Binder design against a Halieaceae MaoC family dehydratase domain

Target sequence: MSRYWSDLQPGETFATGQLTLDREAILDFAAEFDPQPYHLDNAAAEDSIFGGLCASGWQVTALMMRLLTDTLHQQGVPVMGIDSVPSLRWKAPVFVDDTLQGKVTIRGGENNSRQAGCGRTHMDITVHNQDGRPVIELNAVLLVAHGEHSDAA

Starting binder sequence: MNLTDEQAREVLREYFAEFNESTGPPGLAGDSVSFDAADEDDRAVLEAFMHLAYPDDPEKLELYLKLVRR

The target is a MaoC family dehydratase N-terminal domain-containing protein from Halieaceae, possibly one domain of it, and the binder is a 70-residue minibinder. All structures and effects described here come from computation, with nothing measured.

The site includes a helical patch around target Glu32 and Phe33, a helix running from Gly57 to His73, and a mostly extended stretch from Val79 to Trp90. The binder's first helix lies against target Phe33 and Trp58, and the long loop after it pairs with the target's strand backbone. Its remaining helices cover the region from target Thr61 to Ile82. Each mutant is made from and compared with the baseline, the best design up to that point.

Mutant 1. Against the target, Phe19 to Asp with Pro26 to Ser makes for a worse predicted binder. Phe19, in the first helix, rests on target Trp58, which Asp hardly reaches. In the loop, Ser26 keeps Trp58 but gives up proline's contacts with target Gly57 and Trp90. Either mutation could be costly, since both remove nonpolar cover from tryptophans. Neither is kept.

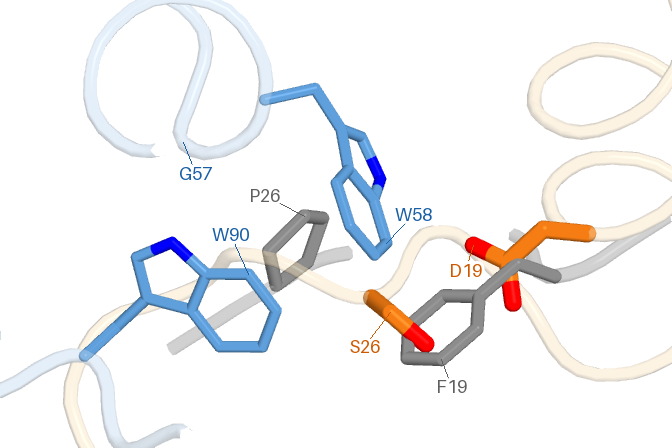
Pro26 to Ser and Phe19 to Asp near target Gly57, Trp58 and Trp90, with old side chains gray, new ones orange and target residues blue. Dashes in these pictures mark polar contacts in a single prediction; only those that persist from model to model count as bonds in the text.

Mutant 2. Relative to the baseline, Thr23 to Asn with Met50 to Phe strengthens the predicted association. Position 23, in the first helix, makes no lasting contact as either residue. In the second helix, Met50 touches only target Met65, whereas the broad Phe ring also reaches Thr69 and Ile82. Binder Tyr54 and Tyr64 gain hydrogen bonds to target Thr69. Phe50 is the likelier contributor, and both mutations enter the baseline.

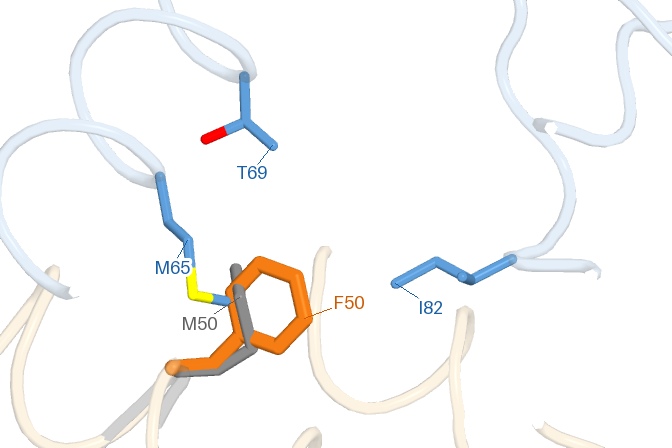
Met50 to Phe beside target Met65, Thr69 and Ile82.

Mutant 3. Together, Phe19 to Tyr, Ser34 to Val, Ala37 to Glu and Tyr54 to Asn are expected to weaken the complex greatly. Tyr19 and Val34 retain their contacts with target Trp58 and Pro86, respectively. Glu37, in the loop, loses a backbone hydrogen bond to target Asp83 and brings a like charge near it. Asn54, just past the second helix, loses the tyrosine's packing and hydrogen bonds around target Arg66, Thr69 and Asp70. The binder shifts position. Glu37 and Asn54 are the main suspects, and all four are dropped.

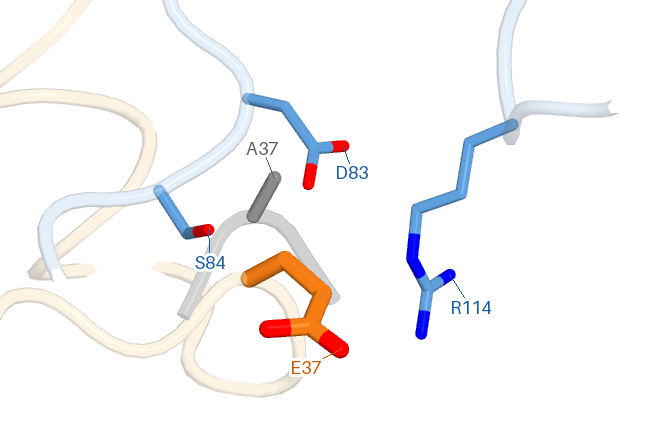
Ala37 to Glu near target Asp83, Ser84 and Arg114, with the old binder laid onto the new pose.

Mutant 4. For Asp31 to Gly with Phe50 to Leu, predicted binding stays about level. Loop position 31 only skims the target either way. Leu50 loses target Thr69 and Ile82 and scarcely meets Met65. A new salt bridge from binder Asp56 to target Arg66 might compensate, but the contacts do not clearly explain the tolerance. The baseline stands.

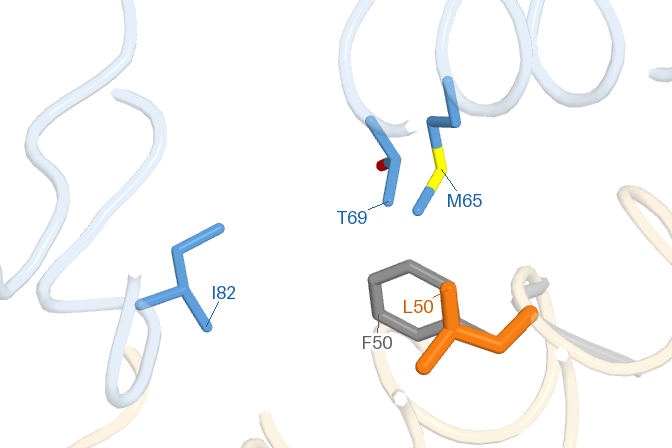
Phe50 to Leu beside target Met65, Thr69 and Ile82.

Mutant 5. Changing Tyr15 to Leu and Leu28 to Met seems to hurt predicted binding. Tyr15, in the first helix, leans on target Trp58, while Leu makes no lasting contact. Met28, in the loop, keeps target Ile49 and adds target Phe50. The lost aromatic contact probably outweighs that gain, and the pair is discarded.

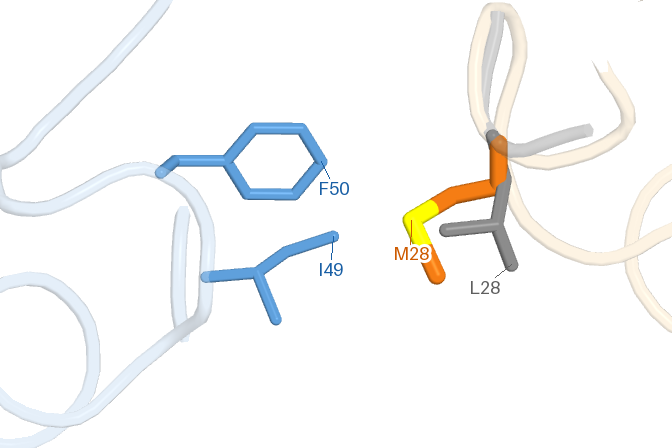
Leu28 to Met near target Ile49 and Phe50.

Mutant 6. Ala37 to Leu makes for a better predicted binder. The backbone hydrogen bond to target Asp83 survives, and the longer side chain reaches target Ile82, as binder Leu67 now does too. Leucine appears to bury this nonpolar spot without placing a charge beside Asp83. It joins the baseline.

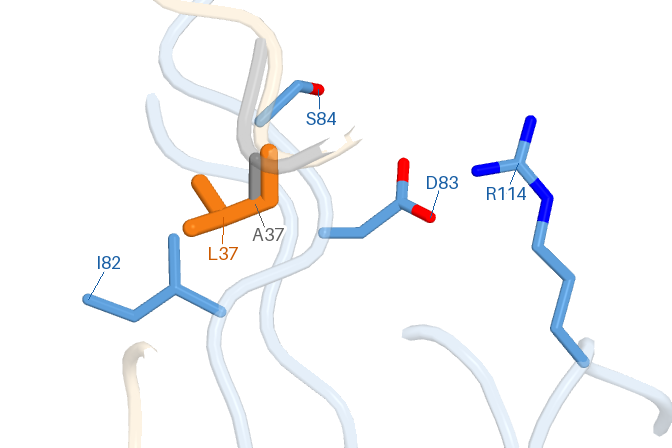
Ala37 to Leu among target Ile82, Asp83, Ser84 and Arg114.

Mutant 7. Returning Phe50 to Met weakens the predicted association. Contact shrinks to target Met65 alone, and the hydrogen bonds from binder Tyr54 and Tyr64 to target Thr69 disappear. This isolates the advantage of Phe over Met, although similar losses with Leu in mutant 4 carry no net penalty, so contact area is an incomplete explanation. Phe50 stays.

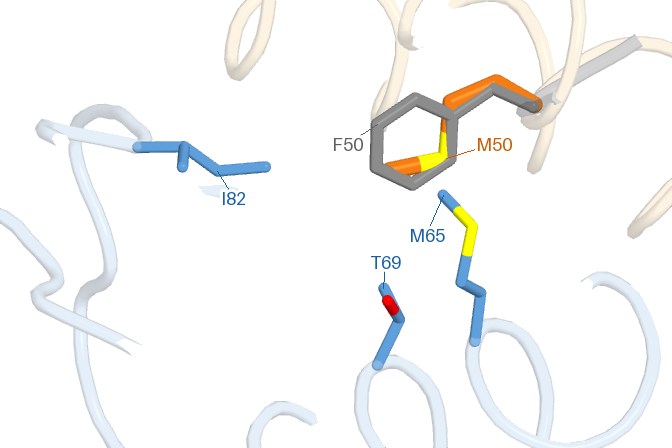
Phe50 to Met beside target Met65, Thr69 and Ile82.

Mutant 8. Gly27 to Ser is expected to leave the complex essentially unchanged. Both residues only graze target Trp90. The surrounding loop adjusts, with Pro25 trading target Tyr38 for Gln36 and Leu28 reaching target Trp90 and Lys91, apparently for no net benefit. Gly27 remains.

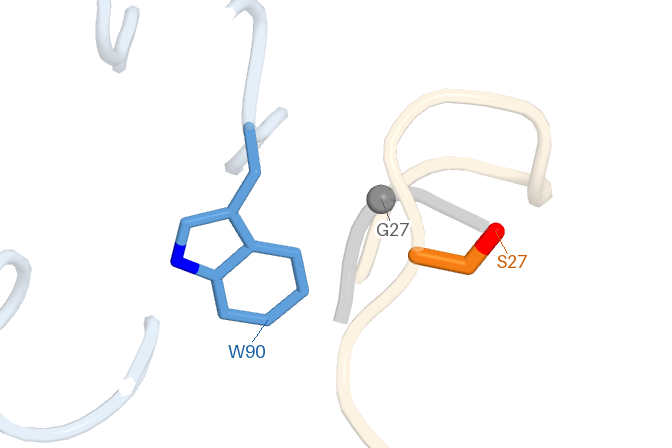
Gly27 to Ser near target Trp90.

Mutant 9. With Asp36 to Ser and Tyr54 to Ser, predicted binding falls sharply. Loop position 36 stays at the fringe of target Asp83 and Ser84. Ser54 keeps none of the tyrosine's contacts with target Arg66, Thr69 and Asp70, and the binder moves, pulling its Phe49 and Phe50 off target Met65. As in mutant 3, this suggests that Tyr54 anchors the arrangement. Neither mutation is adopted.

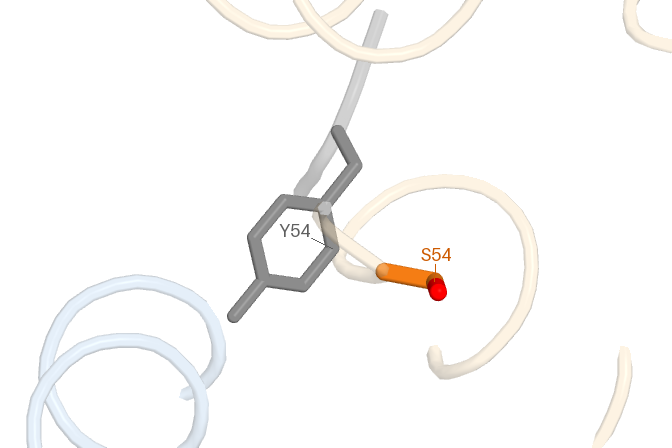
Tyr54 to Ser, with the old binder laid onto the new pose and no target residue close enough to draw.

Mutant 10. The Val33 to Asn change seems to hurt predicted binding badly. This loop residue still pairs with the backbone of target Leu88 and touches its side chain, but loses target Trp90. A polar amide probably suits this hydrophobic niche poorly, even with the pairing intact. Val33 is retained.

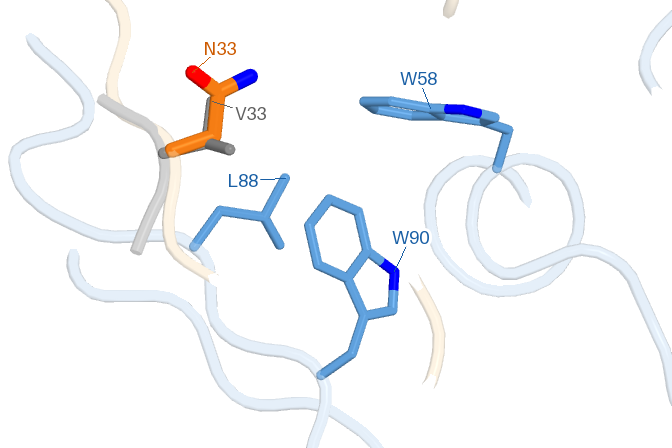
Val33 to Asn among target Trp58, Leu88 and Trp90.

Mutant 11. Arg13 to Ala with Val33 to Gly makes for a much worse predicted binder. Ala13, in the first helix, loses the salt bridge to target Glu32 and the contact with target Phe33. Gly33 loses both the pairing with target Leu88 and the packing on Leu88 and Trp90, and the binder is displaced. Given mutant 10, removing the valine may be enough to explain this. Both are dropped.

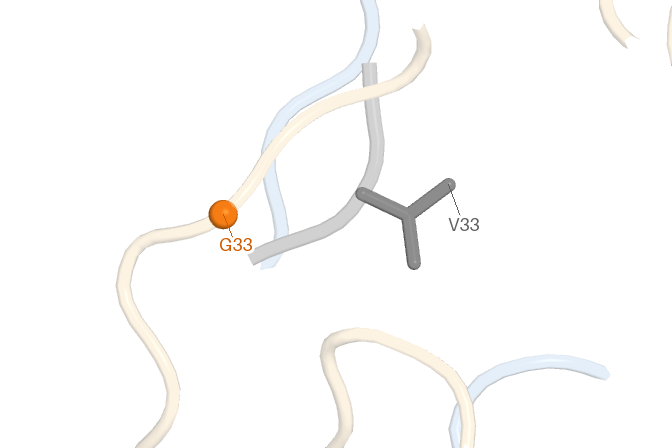
Val33 to Gly, with the old binder laid onto the new pose and no target residue within drawing range.

Mutant 12. Leu37 to Phe with Phe49 to Val greatly weakens the predicted association. Phe37 keeps its hydrogen bond to target Asp83 but exchanges Ile82 for Arg114. In the second helix, Phe49 spans target Trp58, Thr61, Ala62 and Met65, whereas Val reaches only Met65 and Ile82. Underfilling that surface is a plausible cause, though Phe37 may contribute. The baseline stands.

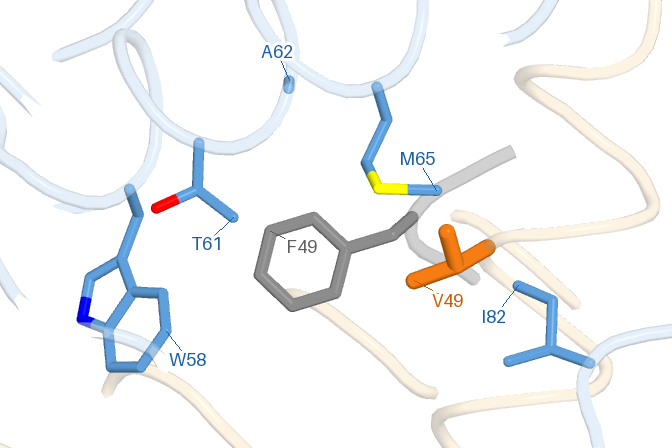
Phe49 to Val among target Trp58, Thr61, Ala62, Met65 and Ile82.

Mutant 13. Leu28 to Ala is expected to make little difference to the complex. In this baseline the leucine only brushes target Ile49, as does alanine, so there seems to be little to lose. Leu28 stays.

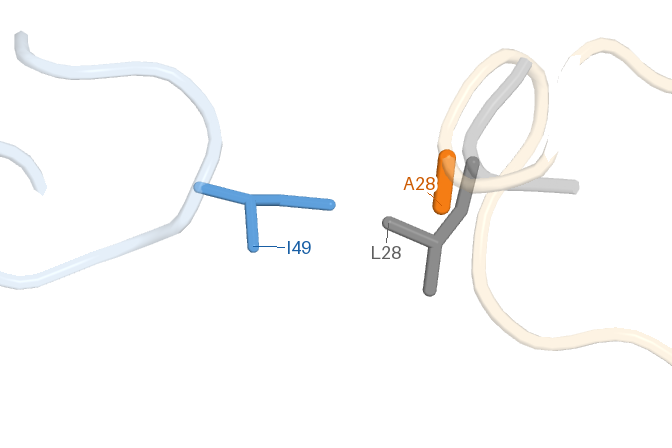
Leu28 to Ala near target Ile49.

Mutant 14. For Arg9 to Asn, Phe16 to Ile, Phe19 to Leu and Pro26 to Glu, the predicted direction is steeply downward. Asn9, in the first helix, loses a salt bridge to target Glu32. Ile16 and Leu19 still touch target Trp58, but without aromatic rings. Glu26 hydrogen-bonds to target His39 and Gly57, yet leaves Trp90 and puts a negative charge near target Asp34. These effects cannot be separated, and none of the mutations is kept.

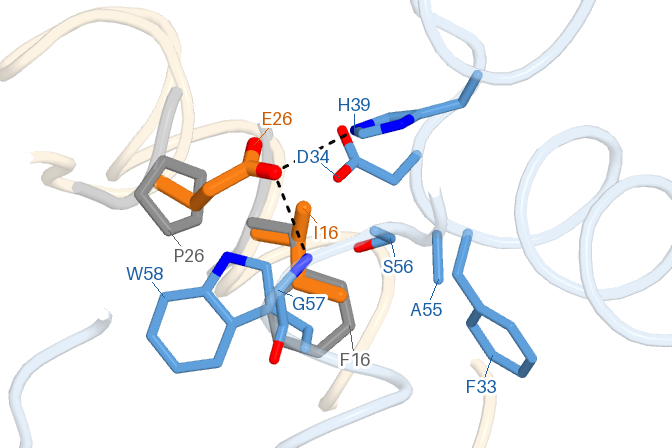
Pro26 to Glu and Phe16 to Ile, with target Phe33, Asp34, His39, Gly57 and Trp58 among the residues drawn.

Mutant 15. Changing Arg13 to Tyr and Pro25 to Trp seems to hurt predicted binding severely. Tyr13 loses the salt bridge to target Glu32 and hardly meets target Phe33. Trp25, in the loop, adds a contact with target Gln36 and a hydrogen bond to Tyr38, but binder Pro26 comes off target Gly57. The lost charge pair, a crowded loop or both could be responsible. The pair is discarded.

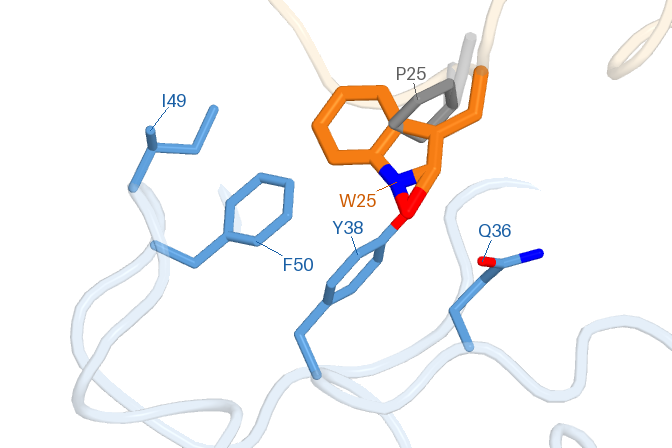
Pro25 to Trp near target Gln36, Tyr38, Ile49 and Phe50.

Mutant 16. Phe35 to Val makes for a worse predicted binder. This loop position keeps its backbone pairing and packing with target Val85. However, binder Leu37 loses its hold on target Asp83, and Tyr54 its hydrogen bond to target Arg66. The larger ring may help seat the neighboring segments. Phe35 remains.

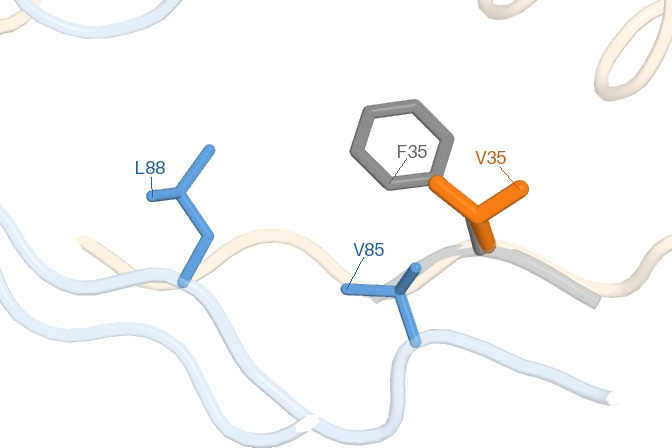
Phe35 to Val beside target Val85 and Leu88.

Mutant 17. Leu12 to Ala, Pro25 to Ser, Phe35 to Tyr and Leu63 to Ala together strengthen the predicted association. Ala12, in the first helix, still touches target Phe33. Ser25 trades packing on target Tyr38 and Phe50 for a contact with Gln36 and a hydrogen bond to Asp34. Tyr35 preserves the ring and the pairing with target Val85, while position 63, in the third helix, remains peripheral. Binder Asn20 gains a hydrogen bond to target Trp58, though those to target Thr69 are lost. The new polar contacts may help, but no single mutation can be credited. All four are carried forward.

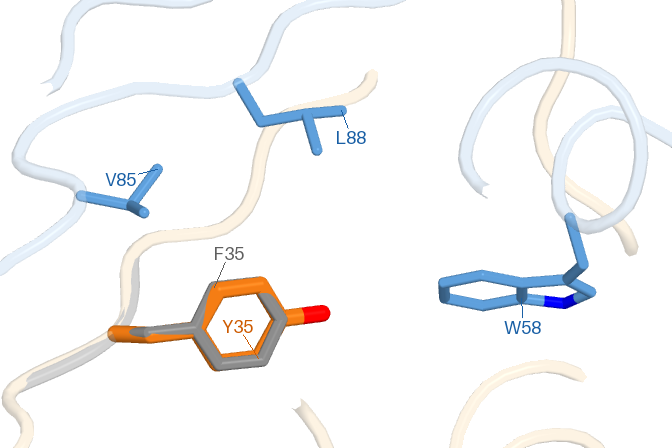
Phe35 to Tyr among target Trp58, Val85 and Leu88.

Mutant 17 is the best design overall, predicted to bind far better than the start and with a confidently modelled interface. It carries Ala12, Asn23, Ser25, Tyr35, Leu37, Phe50 and Ala63.

Final binder sequence: MNLTDEQAREVAREYFAEFNESNGSPGLAGDSVSYDLADEDDRAVLEAFFHLAYPDDPEKLEAYLKLVRR

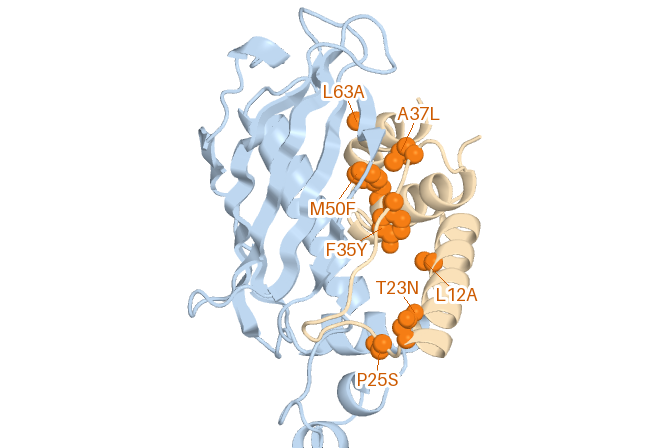
The whole final complex, with the target pale blue, the binder pale orange and side chains that differ from the start as orange spheres.

The predictions favor a binder loop that pairs with the target's strand backbone while covering the hydrophobic residues alongside it. That means Val33 against target Leu88 and Trp90, an aromatic residue at 35 by target Val85, and Leu37 on target Ile82. Single mutations support Val over Asn at 33, Phe over Val at 35 and Leu over Ala at 37, as well as Phe over Met at 50, facing target Met65, Thr69 and Ile82.

With less certainty, because the evidence comes from combined mutations, they favor binder Tyr15, Phe16, Phe19, Pro26 and Phe49 around target Trp58, Tyr54 against target Arg66 and Asp70, and Arg9 and Arg13 opposite target Glu32. Binder positions 27 and 28 tolerate the small residues tried. The predictions argue against shrinking the aromatic anchors, particularly at 49 and 54, removing the nonpolar side chain at 33, or placing acidic residues beside target Asp34 and Asp83.